# Redesigning an antibody Fv against a response regulator

Target, a Methanobrevibacter arboriphilus response regulator (possibly one domain of it): MSKNILIVEDDKFTGIDLKNKLESLNYKVIDIVPTGEEGINIAIEKRPDLILIDLVLKGNDSGIEVSKKY

Starting Fv: VH: QVQLVQSGGGLVKPGGSLRLSCAASGFTSSFPGMSWIRQAPGKGLEWVSDIIRVLNITEYADFVKGRLTISRDNVKNSMYLHMNSLRVEDTAVYYCARSHRSRYVWGQGTLVTVSA VL: EIVMTQSPGTLSLSPGETATLSCRASQMGENYYLAWYQQRRGQAPRLLIYGDSNRATDTPDRFRGSGSGTDFILTISRLEPEDFAVYYCQYIQGGRRTFGQGTKLEIK

Co-folded model of the target and the binder:
């Protein structure tokens, strides 16, 4: 079975490009959301296998890169 | 504020080697993949290679076939193109690029000339 | 292997006119998308359109991408002097990127 991935990324270009690469490697990207709050909501609802988060989100946030698990 | 500063390049003979460097500054995201794209003098654009930090994914155009290798140094926030077994047809300006805020940010370009 | 063919090779128009640039893939890939780039003389390329029809940051709304499958169009309305440049399409599929050969948009 392919692993389900949720992408949290506020840059739409980056998100779409990353999705394309991940799906070429037989992952399934279930959603791309721009905020950590939306990411939490989708993670609870859809329970992905892996969440890729870029914590440099809109505004002045200092990001924490969250390593994926595989 | 963001920029990619390239270095390396120059003149080499066929069969030679070079290392191109691309140093990033001002970027706050670690997600985006970084690309090498080349342009022979008077010619169009040609994709060479991508590296994506997350999952350590590398991809290469078919013409590369082991001669060019992409790598990154996360401490120096830099990407490299290791070039081996160079051919005359590899003569081009090499650009590094990465996404940032729905733009594709490009380095200034580095000329590689391969001639006997 | 996918080959991208752009037409016309050169397009000569005047400011104020509408340009239509075509890009054709030799075969339809799975999970693809198309991007468009502008390159002005002596400059690095600039992303205009990604994901077939999304405008990149700073792309004026007179630039519109359309098409699907193997046939894609970039439309530039109300041409400005700075729009006379070379345009490249890029097909992204299977983790690979293929540029077309370019269309030169030149002032008549």

The site includes a helical stretch from Lys12 to Leu25, the flanking loop residues Asp11 and Tyr27, and strand residues around Glu9, Asp54 and Ile64. Binder residues are marked HC (heavy chain) or LC (light chain), and unmarked residues are the target's. Numbering is sequential along each chain, not by an antibody scheme.

All structures and binding outcomes here are computed predictions, and none has been measured. Each candidate is built on and compared with the template, the best design so far.

## LC G95A and LC R97G

Q: In CDR-L3, LC Gly95 grazes Asn20, Lys21 and Ser24, while LC Arg97 forms a salt bridge with Asp17 but lies near the like-charged Lys21. What do alanine and glycine, respectively, do here?

A: The candidate is predicted to bind more weakly, so the template stays. No reliable pose emerges. Removing the salt bridge may hurt, as may restricting the backbone at LC 95.

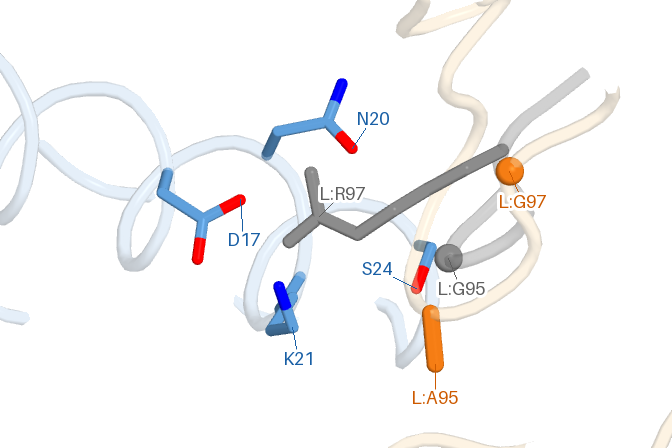
LC G95A and LC R97G near Asp17, Asn20, Lys21 and Ser24, with old side chains gray, new ones orange and target residues blue. Only one of the repeated predictions is pictured each time, with dashes for its possible hydrogen bonds; the text counts only contacts that most of the models share.

## HC R101V and LC Y50T

Q: HC Arg101 in CDR-H3 hydrogen-bonds to Asp11 through its backbone, and framework LC Tyr50 rests against Lys12, Phe13 and Ile16. How do the smaller valine and threonine fare?

A: Predicted binding is weaker, and neither mutation is kept. The pose is too uncertain to read, though threonine may cover the nonpolar Phe13 and Ile16 poorly.

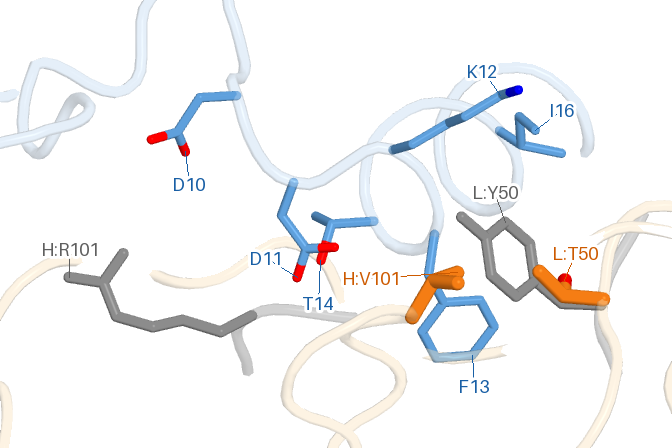
HC R101V and LC Y50T laid onto the template's pose, near Asp11, Lys12, Phe13 and Ile16.

## HC F31L

Q: HC Phe31 in CDR-H1 packs against Glu9, Leu18, Leu52, Ile53 and Asp54. What happens when leucine replaces the ring?

A: This candidate is predicted to bind more tightly and becomes the template. Leucine gives up Glu9 and Leu52, reaches Ile64 and adds a backbone hydrogen bond to Asp54. Elsewhere, LC Tyr33 meets Phe13 and the LC Ile92 backbone bonds to Asn20. A smaller, flexible hydrophobe probably lets the loop settle against the strands.

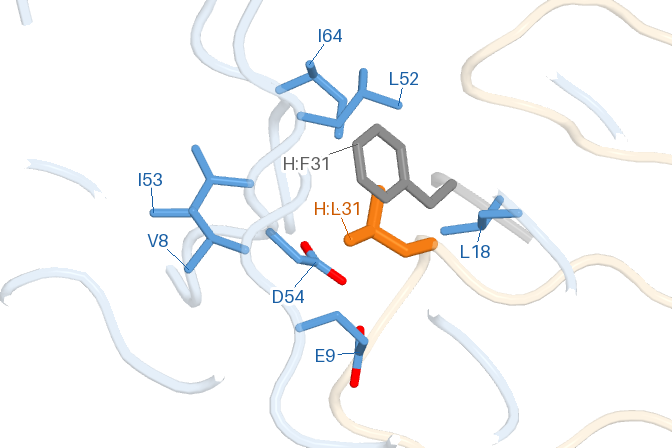
HC F31L among Glu9, Leu18, Leu52, Ile53, Asp54 and Ile64.

## HC S30R and HC I52L

Q: HC Ser30 makes a backbone hydrogen bond to Asp54, and HC Ile52 in CDR-H2 touches Leu18 and Lys21. What follows from arginine and leucine?

A: Tighter binding is predicted, and both mutations join the template. The arginine keeps the backbone bond and lies against Ser62 and Ile64, while the leucine retains only Lys21. HC Glu59 gains contact with Lys21, and HC Leu31 leaves Leu18. The Fv may sit better overall, but neither mutation can claim the credit alone.

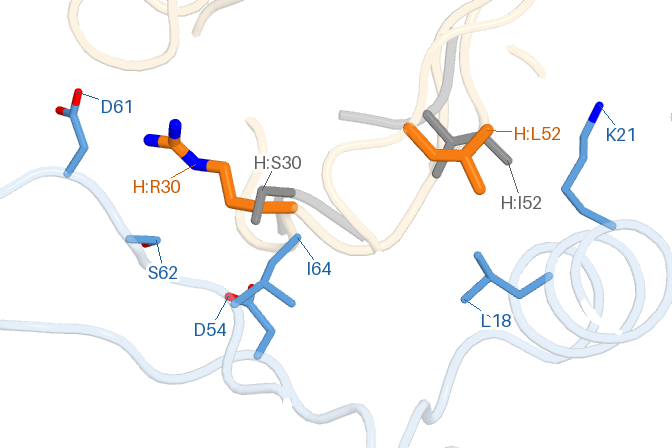
HC S30R and HC I52L with Leu18, Lys21, Asp54, Ser62 and Ile64.

## HC S99H and LC N31S

Q: HC Ser99 in CDR-H3 touches Phe13 and hydrogen-bonds to Thr14. In CDR-L1, the LC Asn31 backbone bonds to Asn20. What if they become histidine and serine?

A: The pair is expected to bind more weakly and is dropped. Histidine packs against Phe13, Thr14 and Asp17, and serine keeps the Asn20 bond while adding one to Glu23. These contacts do not explain the decline, although partly burying a polar ring could be costly.

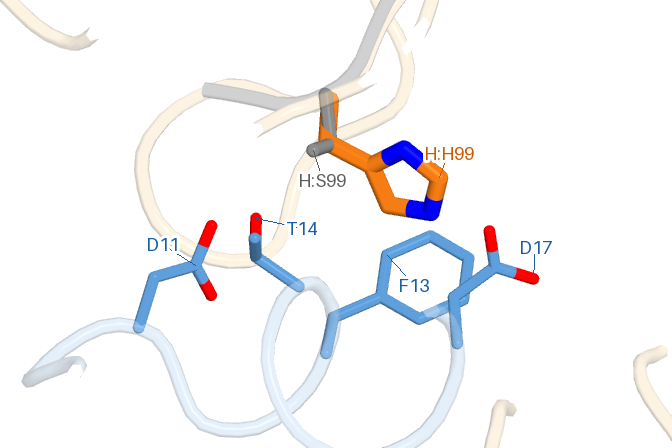
HC S99H beside Phe13, Thr14 and Asp17.

## LC G95P

Q: In the current template, the LC Gly95 backbone hydrogen-bonds to Lys21 and Ser24. How does proline behave here?

A: Predicted binding becomes far weaker, and glycine stays. Proline holds no lasting contact with the target, and HC Glu59 loses Lys21. Glycine likely permits a close backbone approach to the helix that proline, rigid and lacking an amide hydrogen, cannot reproduce.

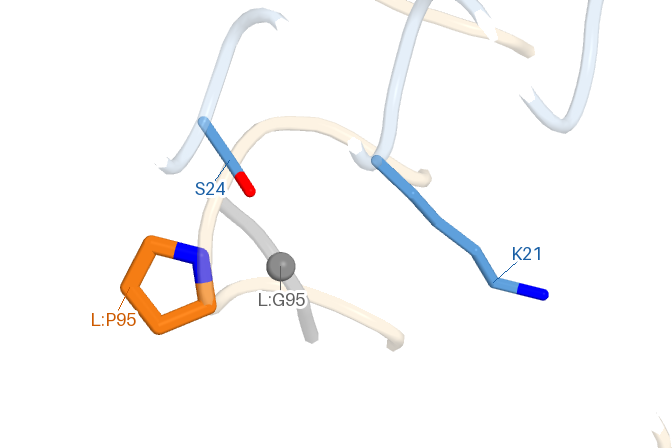
LC G95P near Lys21 and Ser24.

## HC L55S and HC R101F

Q: HC Leu55 in CDR-H2 leans on Tyr27, and the HC Arg101 backbone bonds to Asp11. What comes of serine and phenylalanine?

A: The candidate is predicted to bind much more weakly and is set aside. Without a trustworthy pose the cause is uncertain, but serine probably cannot replace leucine's hydrophobic contact with Tyr27.

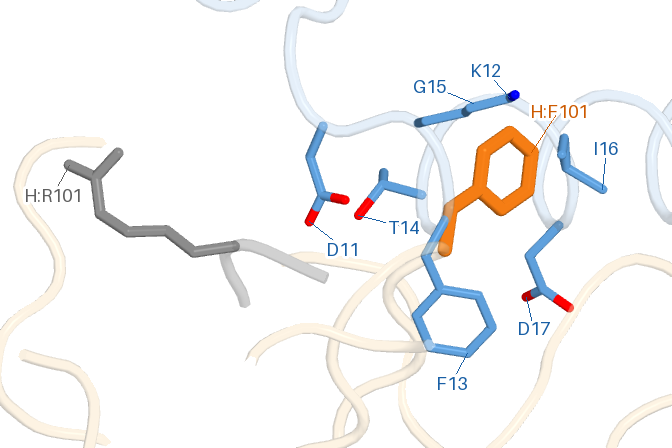
HC R101F laid onto the template's pose, near Asp11, Phe13 and Thr14.

## HC R30N and HC L31I

Q: HC Arg30 contacts Asp54, Ser62 and Ile64, while HC Leu31 now packs against Leu52, Ile53, Asp54 and Ile64. How do asparagine and isoleucine compare?

A: Much weaker binding is predicted, leaving the template unchanged. Asparagine only brushes Asp54, and isoleucine keeps just Ile53 and Asp54. Branching next to the backbone may suit this spot poorly, though the lost backbone bond at HC 30 could matter too.

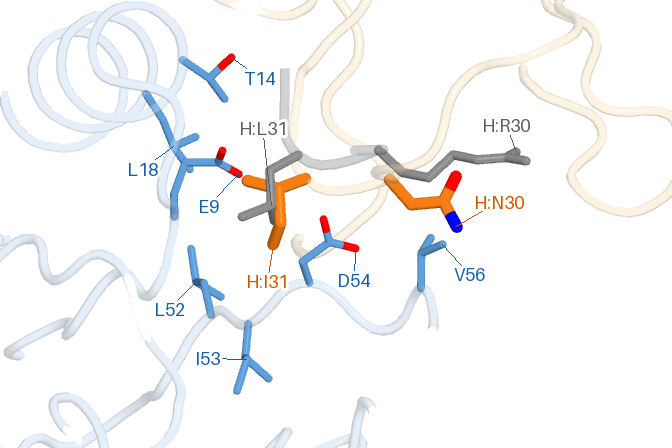
HC R30N and HC L31I near Leu52, Ile53 and Asp54.

## HC S99F and LC Y50I

Q: HC Ser99 still touches Phe13 and bonds to Thr14, and LC Tyr50 covers Lys12, Phe13 and Ile16. What do phenylalanine and isoleucine bring?

A: Together they are predicted to bind more tightly, and both enter the template. Phenylalanine packs against Phe13 and Asp17, and isoleucine against Phe13 and Ile16. HC Ser102 and LC Asn54 also meet Phe13, while HC Tyr104 leaves it and HC Arg101 loses its Asp11 bond. A nonpolar enclosure around Phe13 plausibly outweighs the lost hydrogen bonds, though each mutation's share is unknown.

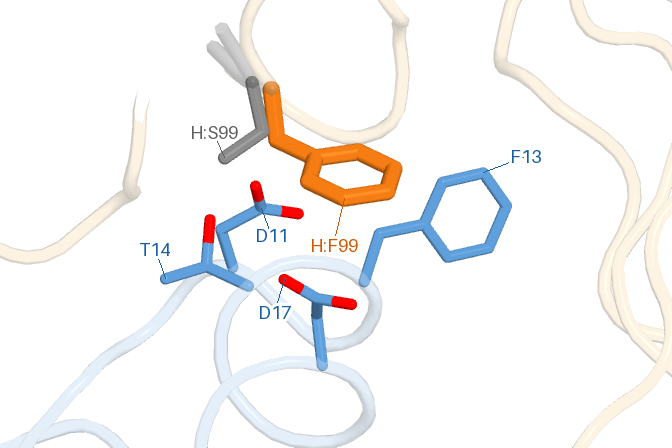
HC S99F beside Phe13, Thr14 and Asp17.

## HC R101N and LC N54D

Q: HC Arg101 now only skims Asp11. LC Asn54 in CDR-L2 hydrogen-bonds to Lys12 and packs against it and Phe13. What changes with asparagine and aspartate?

A: Predicted binding is about the same, so the template stands. Aspartate forms a salt bridge with Lys12, and asparagine remains marginal at Asp11. However, HC Ser102 loses a hydrogen bond to Asp11 and LC Ile50 leaves Ile16, so gains and losses may cancel.

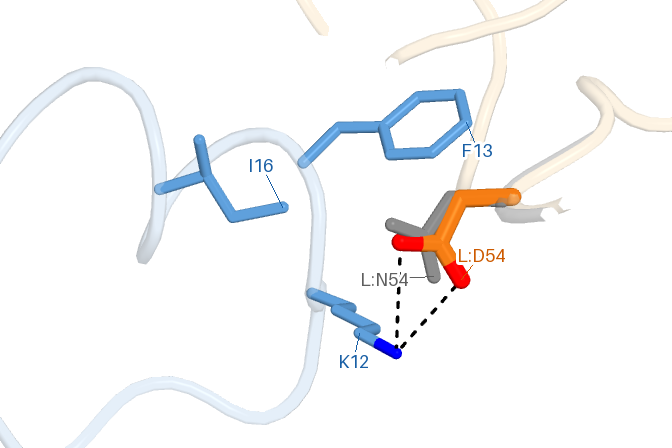
LC N54D with Lys12, Phe13 and Ile16.

## LC A56Y and LC R97Y

Q: LC Ala56 in CDR-L2 just reaches Phe13, and LC Arg97 pairs with Asp17 close to Lys21. What happens with tyrosine at both?

A: This candidate is predicted to bind far more weakly and goes no further. LC Tyr56 packs against Phe13, and LC Tyr97 hydrogen-bonds to Asp17 and Lys21. But the salt bridge disappears, LC Tyr33 releases Asp17, and LC Asn31 loses its Asn20 bond. The new contacts apparently cannot replace that polar network.

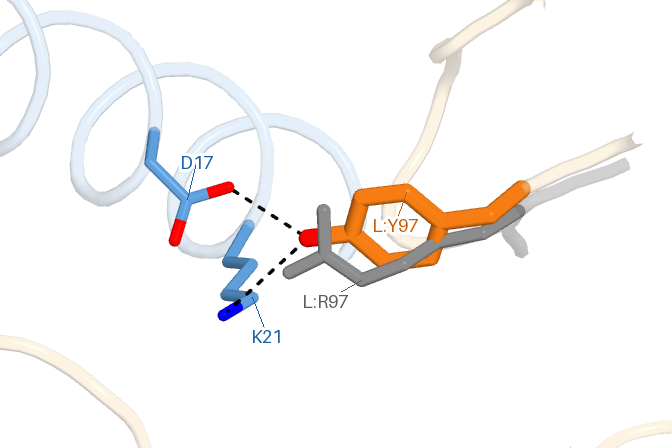
LC R97Y with Asp17 and Lys21.

## HC F99G and LC G94T

Q: HC Phe99 lies against Phe13 and Asp17, while LC Gly94 in CDR-L3 grazes Ser24. What is the effect of glycine and threonine?

A: The prediction is for far weaker binding, and the template holds. Threonine packs against Ser24, but glycine makes no stable contact. HC Asp50 ends up near the like-charged Asp17, and CDR-H1 contacts rearrange. A gap left beside Phe13 is a likely contributor.

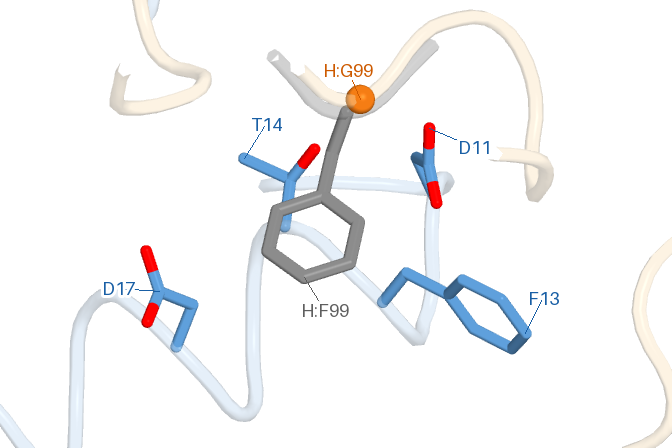
HC F99G near Phe13 and Asp17.

## HC V54A

Q: HC Val54 in CDR-H2 packs against the target's Leu52. What does alanine do in its place?

A: Predicted binding hardly changes, and valine is retained. Alanine still touches Leu52, HC Leu31 regains it, HC Leu55 reaches Val66, and HC Leu52 trades Lys21 for Leu18. Neighbouring hydrophobes seem to compensate for the smaller side chain.

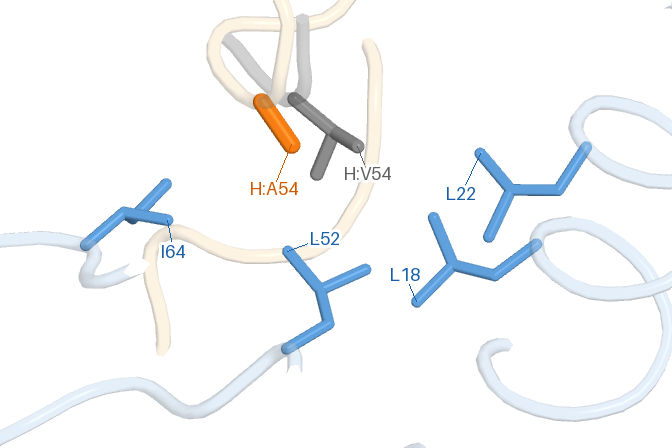
HC V54A among Leu18, Leu22, Leu52 and Ile64.

## HC R30S

Q: HC Arg30 bonds to Asp54 through its own backbone, hydrogen-bonds to the Ser62 backbone, and packs against Ser62 and Ile64. What does a return to serine do?

A: The candidate is expected to bind about as tightly, and the template keeps arginine. Serine preserves the backbone bond and adds a side-chain bond to Asp54, while HC Arg53 takes over at Ser62. Arginine thus looks dispensable here, hinting that HC I52L mattered in the earlier pair.

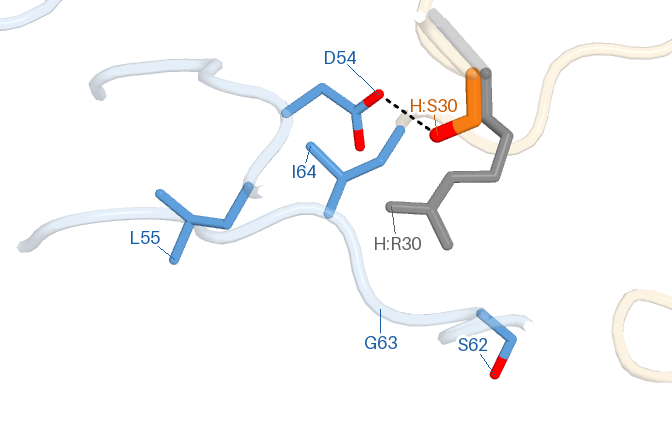
HC R30S with Asp54, Ser62 and Ile64.

## HC L55I and HC E59I

Q: In CDR-H2, HC Leu55 rests on Tyr27, and HC Glu59 lightly touches Lys21 and Leu25. How does isoleucine fare at both?

A: Binding is predicted to be much weaker, so neither is adopted. The pose shifts, with HC Ile55 meeting Val66 instead of Tyr27 and HC Ile59 packing against Lys21. HC Arg101 gains a salt bridge with Asp10, but CDR-H1 loses bonds to Glu9, Asp54 and Ser62. Leucine's shape, or the acid near Lys21, may help position the Fv.

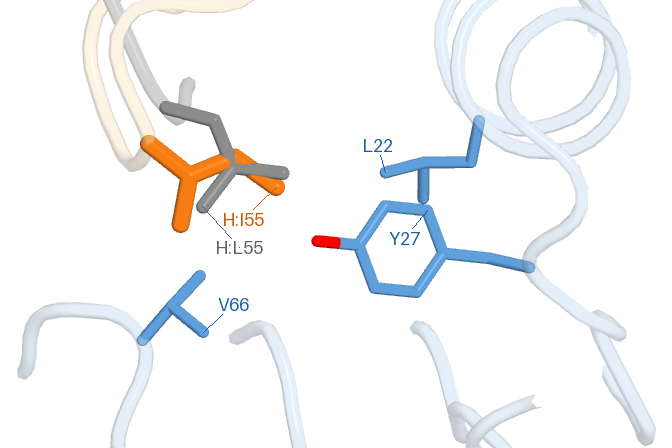
HC L55I with Leu22, Tyr27 and Val66.

## LC A56R and LC G95Q

Q: LC Ala56 sits at the edge of Phe13, and the LC Gly95 backbone bonds to Lys21. What do arginine and glutamine offer?

A: The pair is predicted to bind far more weakly and is discarded. Neither new residue engages the target consistently, and LC Ile50 loses Ile16. As with alanine and proline, a side chain at LC 95 may obstruct the backbone's approach, though the arginine could share the blame.

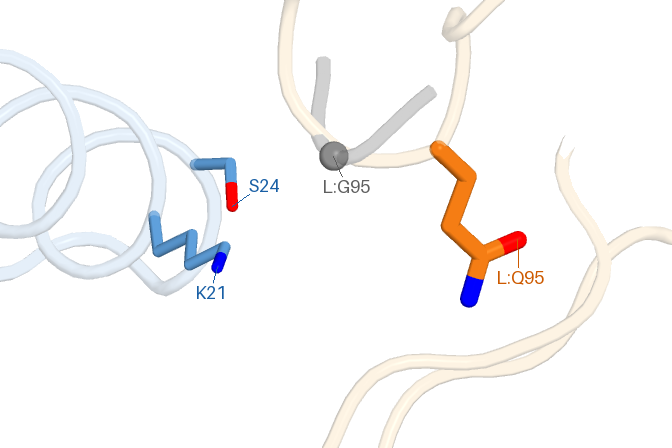
LC G95Q near Lys21 and Ser24.

## HC L52S and LC R97Y

Q: HC Leu52 packs against Lys21, and LC Arg97 holds its salt bridge with Asp17. What results from serine and tyrosine?

A: Far weaker binding is predicted, and the template remains. Serine still touches Lys21, and tyrosine hydrogen-bonds to Asp17, Asn20 and Lys21, but the pose moves. HC Arg53 pairs with Asp54, CDR-H1 loses hydrogen bonds, and HC Asp50 nears Asp17. Neutral hydrogen bonds again seem a poor substitute for arginine's charge, although the smaller serine may also contribute.

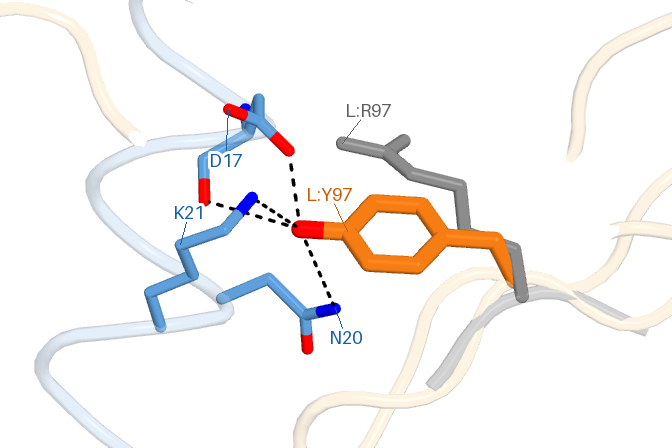
LC R97Y with Asp17, Asn20 and Lys21, the old binder laid onto the new pose.

## HC F99G and LC Y32R

Q: HC Phe99 covers Phe13 and Asp17, and LC Tyr32 in CDR-L1 brushes Asn20. Where do glycine and arginine lead?

A: This candidate is predicted to bind much more weakly and is not kept. Arginine stays marginal at Asn20, and glycine has no persistent contact. HC Arg101 recovers its Asp11 bond, but LC Tyr33 and LC Asn54 lose contacts along the helix. Both HC F99G candidates decline sharply, suggesting that the ring supports this region.

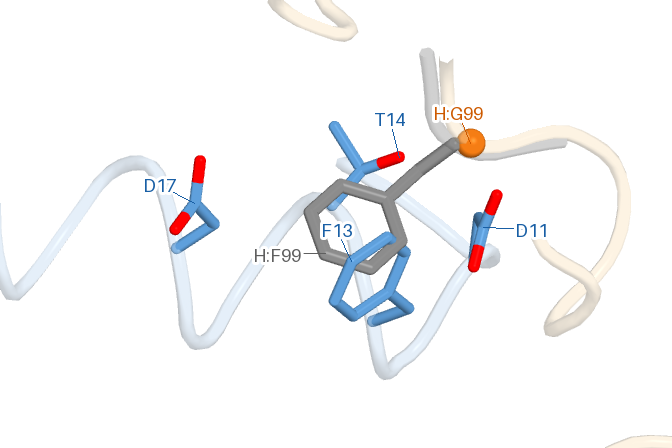
HC F99G beside Phe13, Thr14 and Asp17.

## The best design and what this target wants

The best design carries HC S30R, HC F31L, HC I52L, HC S99F and LC Y50I. It is predicted to bind far more tightly than the starting Fv, with moderate confidence in the modelled interface.

Final Fv: VH: QVQLVQSGGGLVKPGGSLRLSCAASGFTSRLPGMSWIRQAPGKGLEWVSDILRVLNITEYADFVKGRLTISRDNVKNSMYLHMNSLRVEDTAVYYCARFHRSRYVWGQGTLVTVSA VL: EIVMTQSPGTLSLSPGETATLSCRASQMGENYYLAWYQQRRGQAPRLLIIGDSNRATDTPDRFRGSGSGTDFILTISRLEPEDFAVYYCQYIQGGRRTFGQGTKLEIK

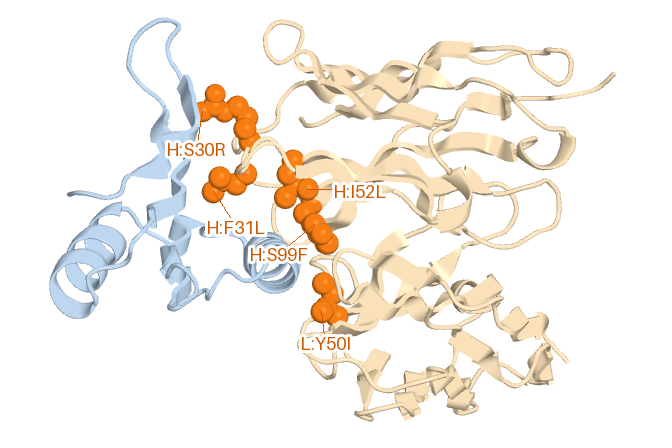
The whole final complex, with the target pale blue, the binder pale orange and side chains that differ from the start as orange spheres.

The predictions favor nonpolar cover for Phe13 and Ile16, supplied by phenylalanine at HC 99 and isoleucine at LC 50. On the strands, they favor leucine at HC 31, next to a backbone bond from HC 30 to Asp54. Leucines at HC 52 and HC 55 appear to suit Lys21 and Tyr27.

Along the helix's polar face, they favor arginine at LC 97 for Asp17 and glycine at LC 95 for a close backbone approach, alongside LC Tyr33 at Asp17 and HC Asp50 at Lys21. There is some latitude for serine at HC 30, alanine at HC 54, and asparagine at HC 101 paired with aspartate at LC 54.

The predictions argue against proline at LC 95 and, less certainly because those mutations come in pairs, against other side chains there, glycine at HC 99, neutral residues at LC 97, and isoleucine at HC 31 or HC 55.